The target was a response regulator receiver from Pelagibacterium, possibly a single domain of a larger protein. Its binding site was a mostly helical surface where exposed hydrophobic side chains lay among acidic ones.

Target sequence: MLQRKDAPLILVVEDEPLVRLDITLAMVDAGFSVIEVPDAEQAIELLETRGSIGLVFTDVELAGELNGFDLARTVKERWPHIPVLVTSGRAAPRADIADSFIPKPYDPNAVISQARALAA

The starting minibinder, 66 residues long: MSDEEKYPFYIELFFTALEAFRELYERRAREAGGWSEELIEDFMRKLERAYAVFERHMEKIKARMQ

Modelled complex:
């Protein structure tokens, strides 16, 4: 069981395993617990079955039928208490979809700082 | 998790990611009818980048333990 001393559990959504590794290592080094999924469909399934996820960090450009904006909208609709942080090398999201946006390339420390602020 | 406890955990994460990476690229090659030169170059580039990332994180832990 996760204790309050641990940082919130972050769901990382990224379809490239080695890209996923980079941010996961950074988050673990910063003291977060992390669950990784490769696409939005698996992220939604996990959110439906697990009650301790404190933040979703997702790439917009995902494999599968749903992209990261679709995921962010779904989370806002079904789990409005869970903040969503979105990253992309392309367009910023509409303000009403994601709680924060980080353009690529990003500094992992900036992602971690935003995750701490949003999950508090 | 102490810095010393992070070494084996990071090693496990790295090998887990490498297995998923291998599986992804084997599937891409099958769907493309084989390993093209472009696919091989992309595979090698991503692998090299991943090693550099892993090494950087391990060196940060090593530096903090000194």
């Amino acid at each position: 069981m996760l204790q309050r001393k641990d940082a919130p559990l972050i769901l990382v959504v990224e379809d490239e395993p080695l890209v996923r590794l980079d941010i996961t290592l950074a988050m673990v080094d910063a003291g977060f617990s992390v669950i990784e999924v490769p696409d939005a469909e698996q992220a939604i399934e996990l959110l439906e079955t697990r009650g301790s996820i404190g933040l979703v960090f997702t790439d917009v450009e995902l494999a599968g039928e749903l992209n990261g904006f679709d995921l962010a909208r779904t989370v806002k609709e079904r789990w409005p208490h869970i903040p969503v942080l979105v990253t992309s090398g392309r367009a910023a999201p509409r303000a009403d979809i994601a709680d924060s946006f980080i353009p690529k390339p990003y500094d992992p420390n900036a992602v971690i700082s935003q995750a701490r602020a949003l999950a508090a | 998790m102490s810095d010393e406890e992070k070494y084996p955990f990071y090693i496990e994460l790295f090998f887990t990611a490498l297995e998923a990476f291998r599986e992804l690229y084997e599937r891409r090659a099958r769907e493309a009818g084989g390993w093209s030169e472009e696919l091989i170059e992309d595979f090698m580039r991503k692998l090299e980048r991943a090693y550099a990332v892993f090494e950087r994180h391990m060196e940060k832990i090593k530096a903090r333990m000194q």

All structures and effects on binding described here were computed, and none was tested by experiment.

The binder met the site with two helices. On helix 1, Phe9 and Tyr10 covered the region of target Leu25 and Val28, Phe14 and Ala17 lay against target Leu21, and Ala20, Phe21 and Leu24 covered target Pro17 and Leu18. Helix 2 contributed Ala50, Val53 and His57. Salt bridges closed both ends, joining binder Arg28 to target Glu16, and binder Lys6, Lys60 and Arg64 to target Asp29. Each design was made from the best binder so far, called the reference, and compared with it.

Y10E+A17G was predicted to bind far more loosely than the reference. Binder Tyr10 had hydrogen bonded to the backbone of target Leu25 and Asp29, and Ala17 had rested on target Leu21. No reliable pose emerged for the variant. Glutamate may have been repelled by target Asp29, and glycine may have destabilized helix 1, but the two effects could not be separated.

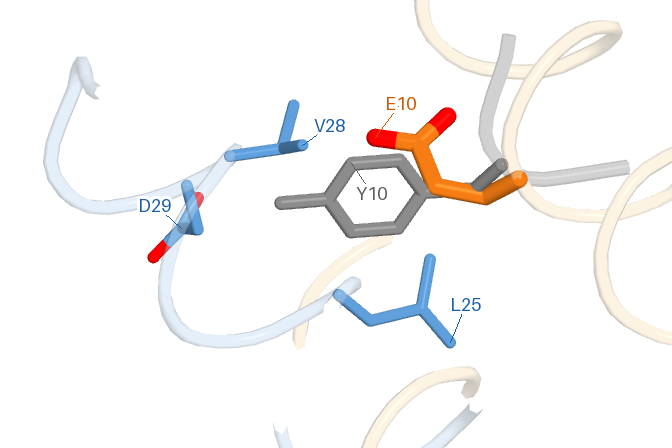
Y10E near target Leu25, Val28 and Asp29, with the old side chain gray, the new one orange and target residues blue. Throughout, dashed lines are the polar contacts of just the one model drawn; a bond that most other predictions lack is treated as absent in the text.

For Y25R, the predicted outcome was a large loss of affinity. Tyr25, on helix 1, had only grazed target Glu16, and arginine might seem a natural partner for that acid. Yet the variant could not be placed with confidence, and the contacts did not explain the loss.

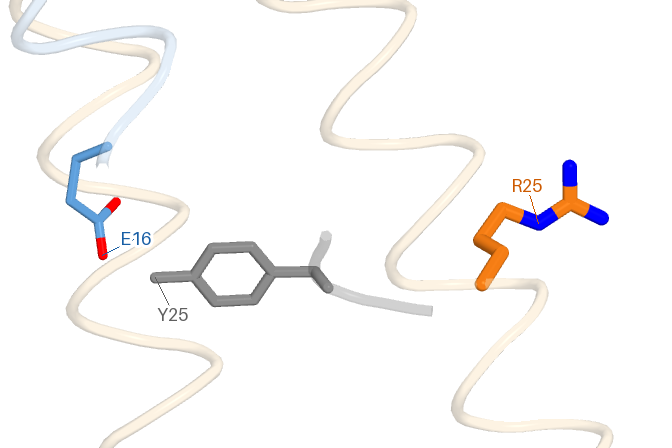
Y25R laid onto the reference pose, beside target Glu16.

The L24S variant brought neither gain nor loss in modelled binding. Serine gave up the leucine's packing on target Pro17, and binder Arg28 lost its salt bridge to target Glu16. A new hydrogen bond from binder His57 to target Asp22 may have compensated. The substitution was not kept.

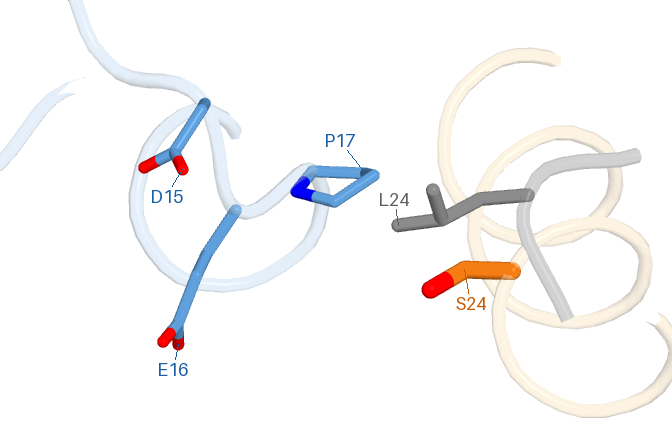
L24S with target Asp15, Glu16 and Pro17.

Under A50F+V53Y, the interface was expected to become much weaker. These small helix 2 residues had fitted against target Leu18 and Asp22, respectively. Two aromatic rings a turn apart may have crowded the interface, although there was no dependable pose to confirm it.

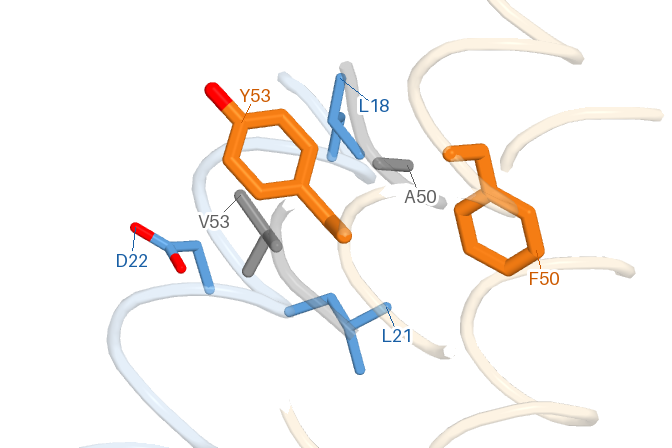
A50F+V53Y with target Leu18, Leu21 and Asp22.

A20I was indistinguishable from the reference in predicted binding and was set aside. Isoleucine lay against target Pro17 just as alanine had, suggesting that this helix 1 position had room for a larger side chain but gained little from hydrophobic bulk.

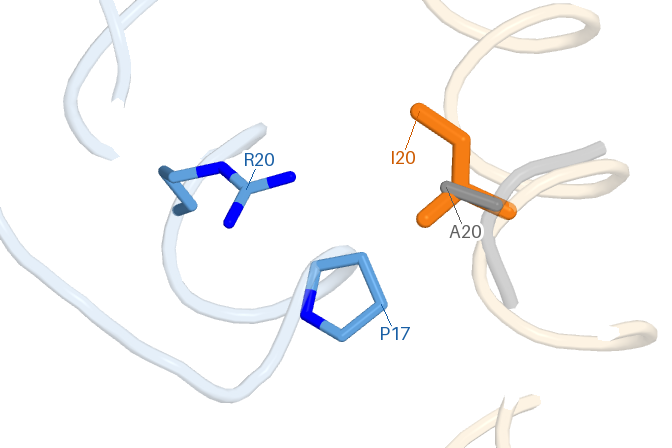
A20I beside target Pro17 and Arg20.

For H57Q, the prediction was essentially unchanged affinity. On helix 2, histidine had touched target Leu25 and Ala26, whereas glutamine kept only Leu25. Elsewhere, binder Leu24 and Lys46 gained contact with target Glu16, the lysine through a salt bridge. The changes apparently balanced, and His57 stayed.

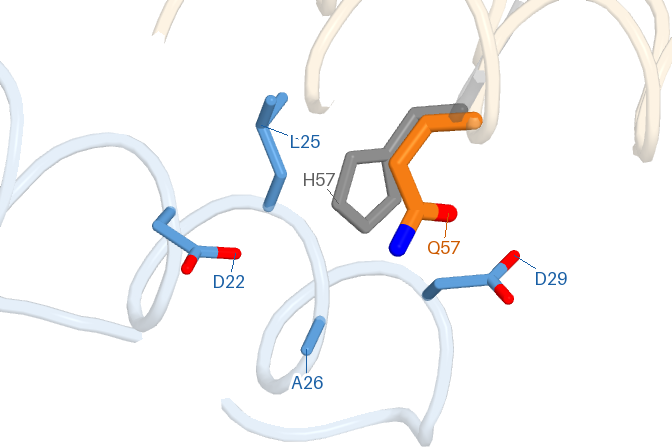
H57Q among target Asp22, Leu25, Ala26 and Asp29.

The Y10F+R28H variant was dropped, with far worse computed binding and no trustworthy pose. Phenylalanine lacked the hydroxyl with which Tyr10 could bond to the target backbone, and histidine, mostly neutral, was unlikely to preserve the salt bridge to target Glu16. That bridge had vanished in L24S without a net cost, so its loss alone was a doubtful explanation.

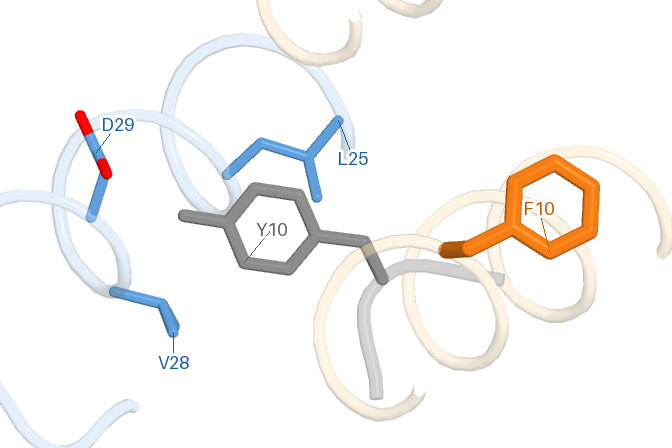
Y10F laid onto the reference pose, with target Leu25, Val28 and Asp29.

With L24F, the interface was predicted to weaken. Leucine had sat against target Pro17, while the placement of the variant was uncertain. Since serine had been tolerated here, the likelier problem was fitting a large, rigid ring.

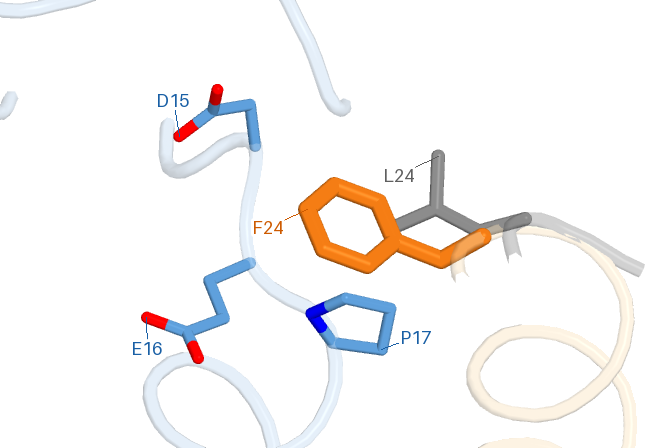
L24F with target Asp15, Glu16 and Pro17.

L18M+F21K came out looser than the reference in the predictions. The binder's Leu18 had only brushed the target's Leu18, against which binder Phe21 had packed. A charged lysine may have suited that hydrophobic neighbor poorly, but the pose was unresolved and methionine could also have contributed.

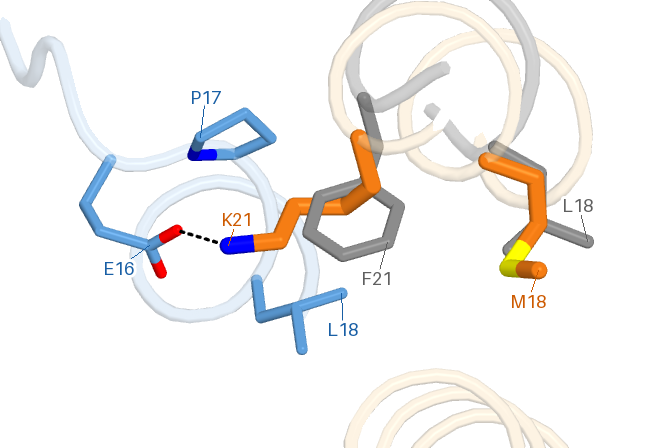
L18M+F21K near target Glu16, Pro17 and Leu18.

For F21Q+V53R, the predicted outcome was a large gain of affinity, and this design became the reference. On helix 1, Gln21 still packed on target Leu18 and added hydrogen bonds to its backbone and to target Glu16. On helix 2, valine had reached only target Asp22. Arg53 formed a salt bridge with that acid and extended to target Leu25, Ala26 and Pro108.

The pose also shifted. Binder Lys6 and Tyr10 lost hydrogen bonds to the target backbone and Phe9 left target Val28, while binder Leu13, Ala17 and Leu24 picked up target Leu21, Pro17 and Glu16, respectively. Both new side chains combined packing with polar bonding, which plausibly suited this mixed surface, though their separate shares were unknown.

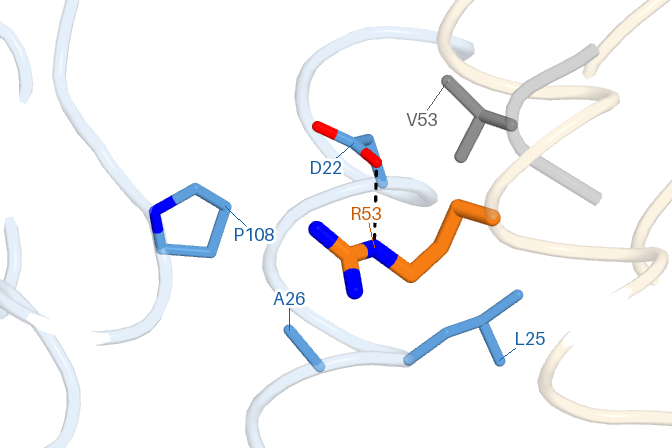
V53R with target Asp22, Leu25, Ala26 and Pro108.

The Y10I+L47I variant was predicted to bind much worse and was discarded. Tyr10 had reached target Leu2 and Leu25, but isoleucine found no lasting partner. On helix 2, Ile47 kept little of the leucine's contact with target Leu18. Binder Lys46 and Arg49 also lost packing, and although Arg28 gained a salt bridge to target Asp15, binder Asp42 approached the like charge of target Glu16. Poorer packing and repulsion may both have mattered.

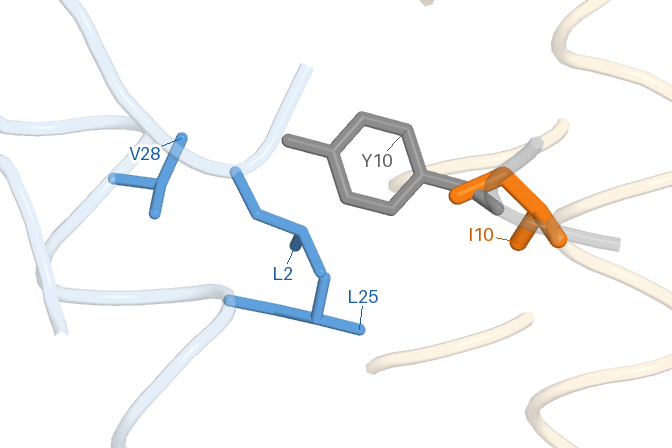
Y10I near target Leu2, Leu25 and Val28.

Under A20E, the modelled interface became stronger, and the substitution was carried forward. Glutamate retained the contact with target Pro17 and added a salt bridge to target Arg20. Elsewhere, binder Lys60 settled against target Asp29, and binder Leu18 left target Leu18. Because isoleucine had made no difference here in the starting design, charge pairing seemed a better explanation than size.

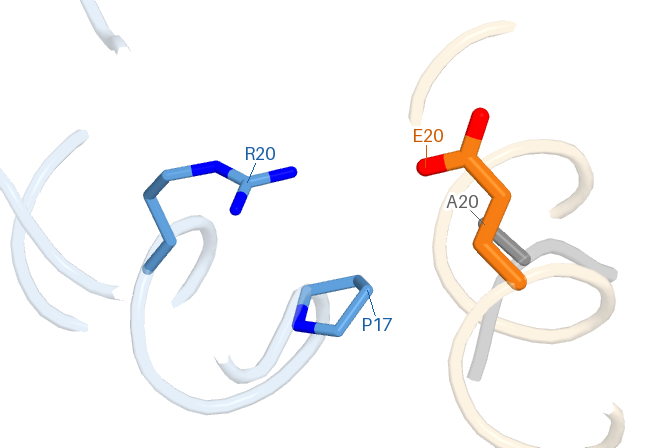
A20E beside target Pro17 and Arg20.

E20A+Q21H was predicted to bind about as tightly as the reference and was not adopted. Packing on target Pro17 and Leu18 survived, but the salt bridge to target Arg20 and the glutamine's hydrogen bonds disappeared. Binder Asp42 moved near target Glu16, and binder Phe54 gained contact with target Leu25. The contacts did not readily explain why these losses cost so little.

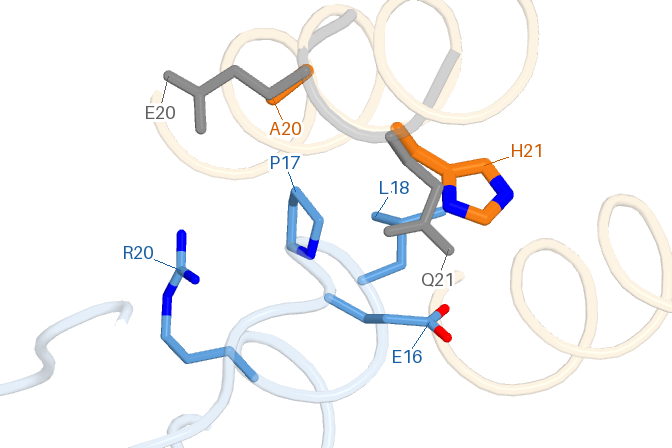
E20A+Q21H with target Glu16, Pro17, Leu18 and Arg20.

For R53G, the computed result was a loss of affinity. Glycine scarcely reached target Asp22 and gave up the arginine's salt bridge and broad packing. Binder Arg49 also let go of that acid, and Leu13 left target Leu21. Binder Lys6 bonded to target Asp29, but binder Asp3 came close to the same negative charge. This single substitution supported a role for Arg53 itself, though glycine may also have loosened helix 2.

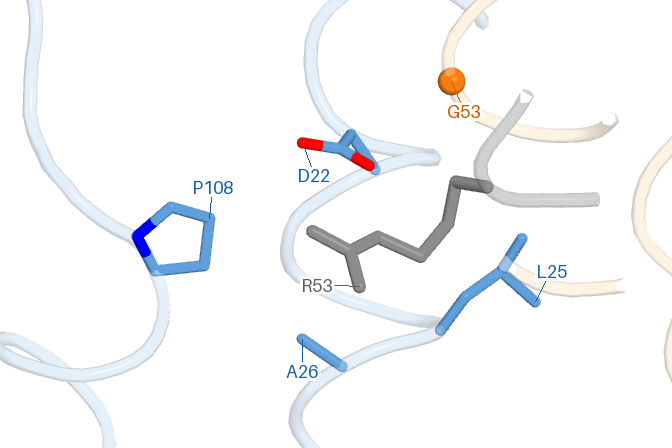
R53G with target Asp22, Leu25, Ala26 and Pro108.

The A17W+R53H variant was rejected, as its predicted binding was far worse. Ala17 had nestled against target Pro17 and Leu21, where tryptophan probably lacked room, and histidine could hardly match the arginine's reach or charge at target Asp22. Without a credible pose, both explanations remained tentative.

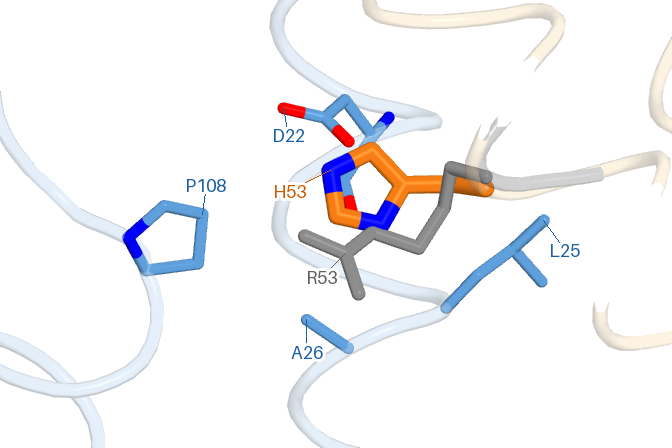
R53H laid onto the reference pose, with target Asp22, Leu25, Ala26 and Pro108.

Under M1S, the interface was expected to be neither stronger nor weaker. Neither residue made steady contact with the target from the binder's N-terminal loop. Binder Leu18 regained its packing on target Leu18 to no evident benefit, and Met1 was retained.

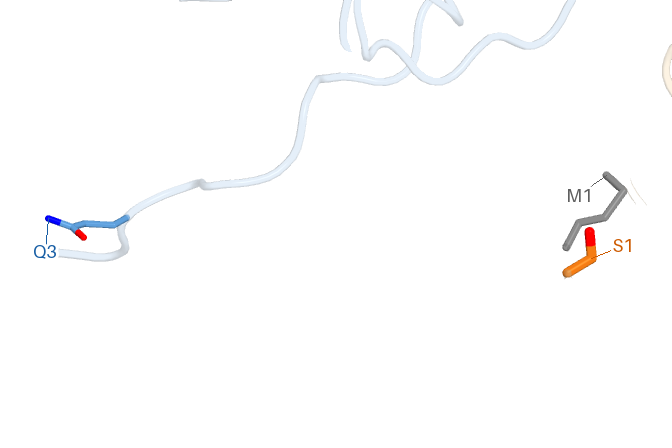
M1S with target Gln3.

The best design overall was F21Q+V53R+A20E, with a confidently modelled interface and far better predicted binding than the start.

Its sequence: MSDEEKYPFYIELFFTALEEQRELYERRAREAGGWSEELIEDFMRKLERAYARFERHMEKIKARMQ

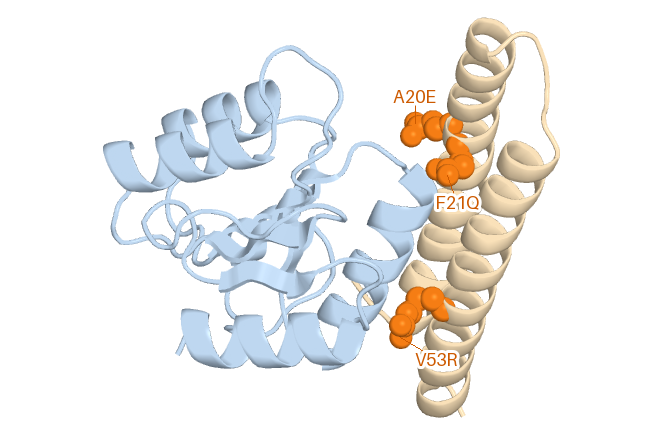
The final complex, with the target pale blue, the binder pale orange and the side chains of A20E, F21Q and V53R as orange spheres.

The predictions favored a binder that covered the target's hydrophobic strip while pairing with the charges beside it. Binder Tyr10, Leu13, Phe14, Ala17, Leu47 and Ala50 supplied the cover over target Pro17, Leu18, Leu21 and Leu25. Long, basic side chains met the acids: Arg28 and Lys46 at target Glu16, Arg49 and Arg53 at target Asp22, and Lys60 at target Asp29. Binder Tyr25 and His57 added hydrogen bonds to target Glu16 and Asp29, respectively.

Single substitutions most clearly supported arginine at binder position 53 and glutamate at 20. Glutamine at 21 offered both packing and hydrogen bonds, although histidine with alanine at 20 did about as well. The predictions disfavored arginine at 25, phenylalanine at 24 and glycine at 53. Less directly, paired substitutions argued for keeping tyrosine at 10 and small alanines at 17 and 50, and for avoiding lysine at 21 and rings at 53.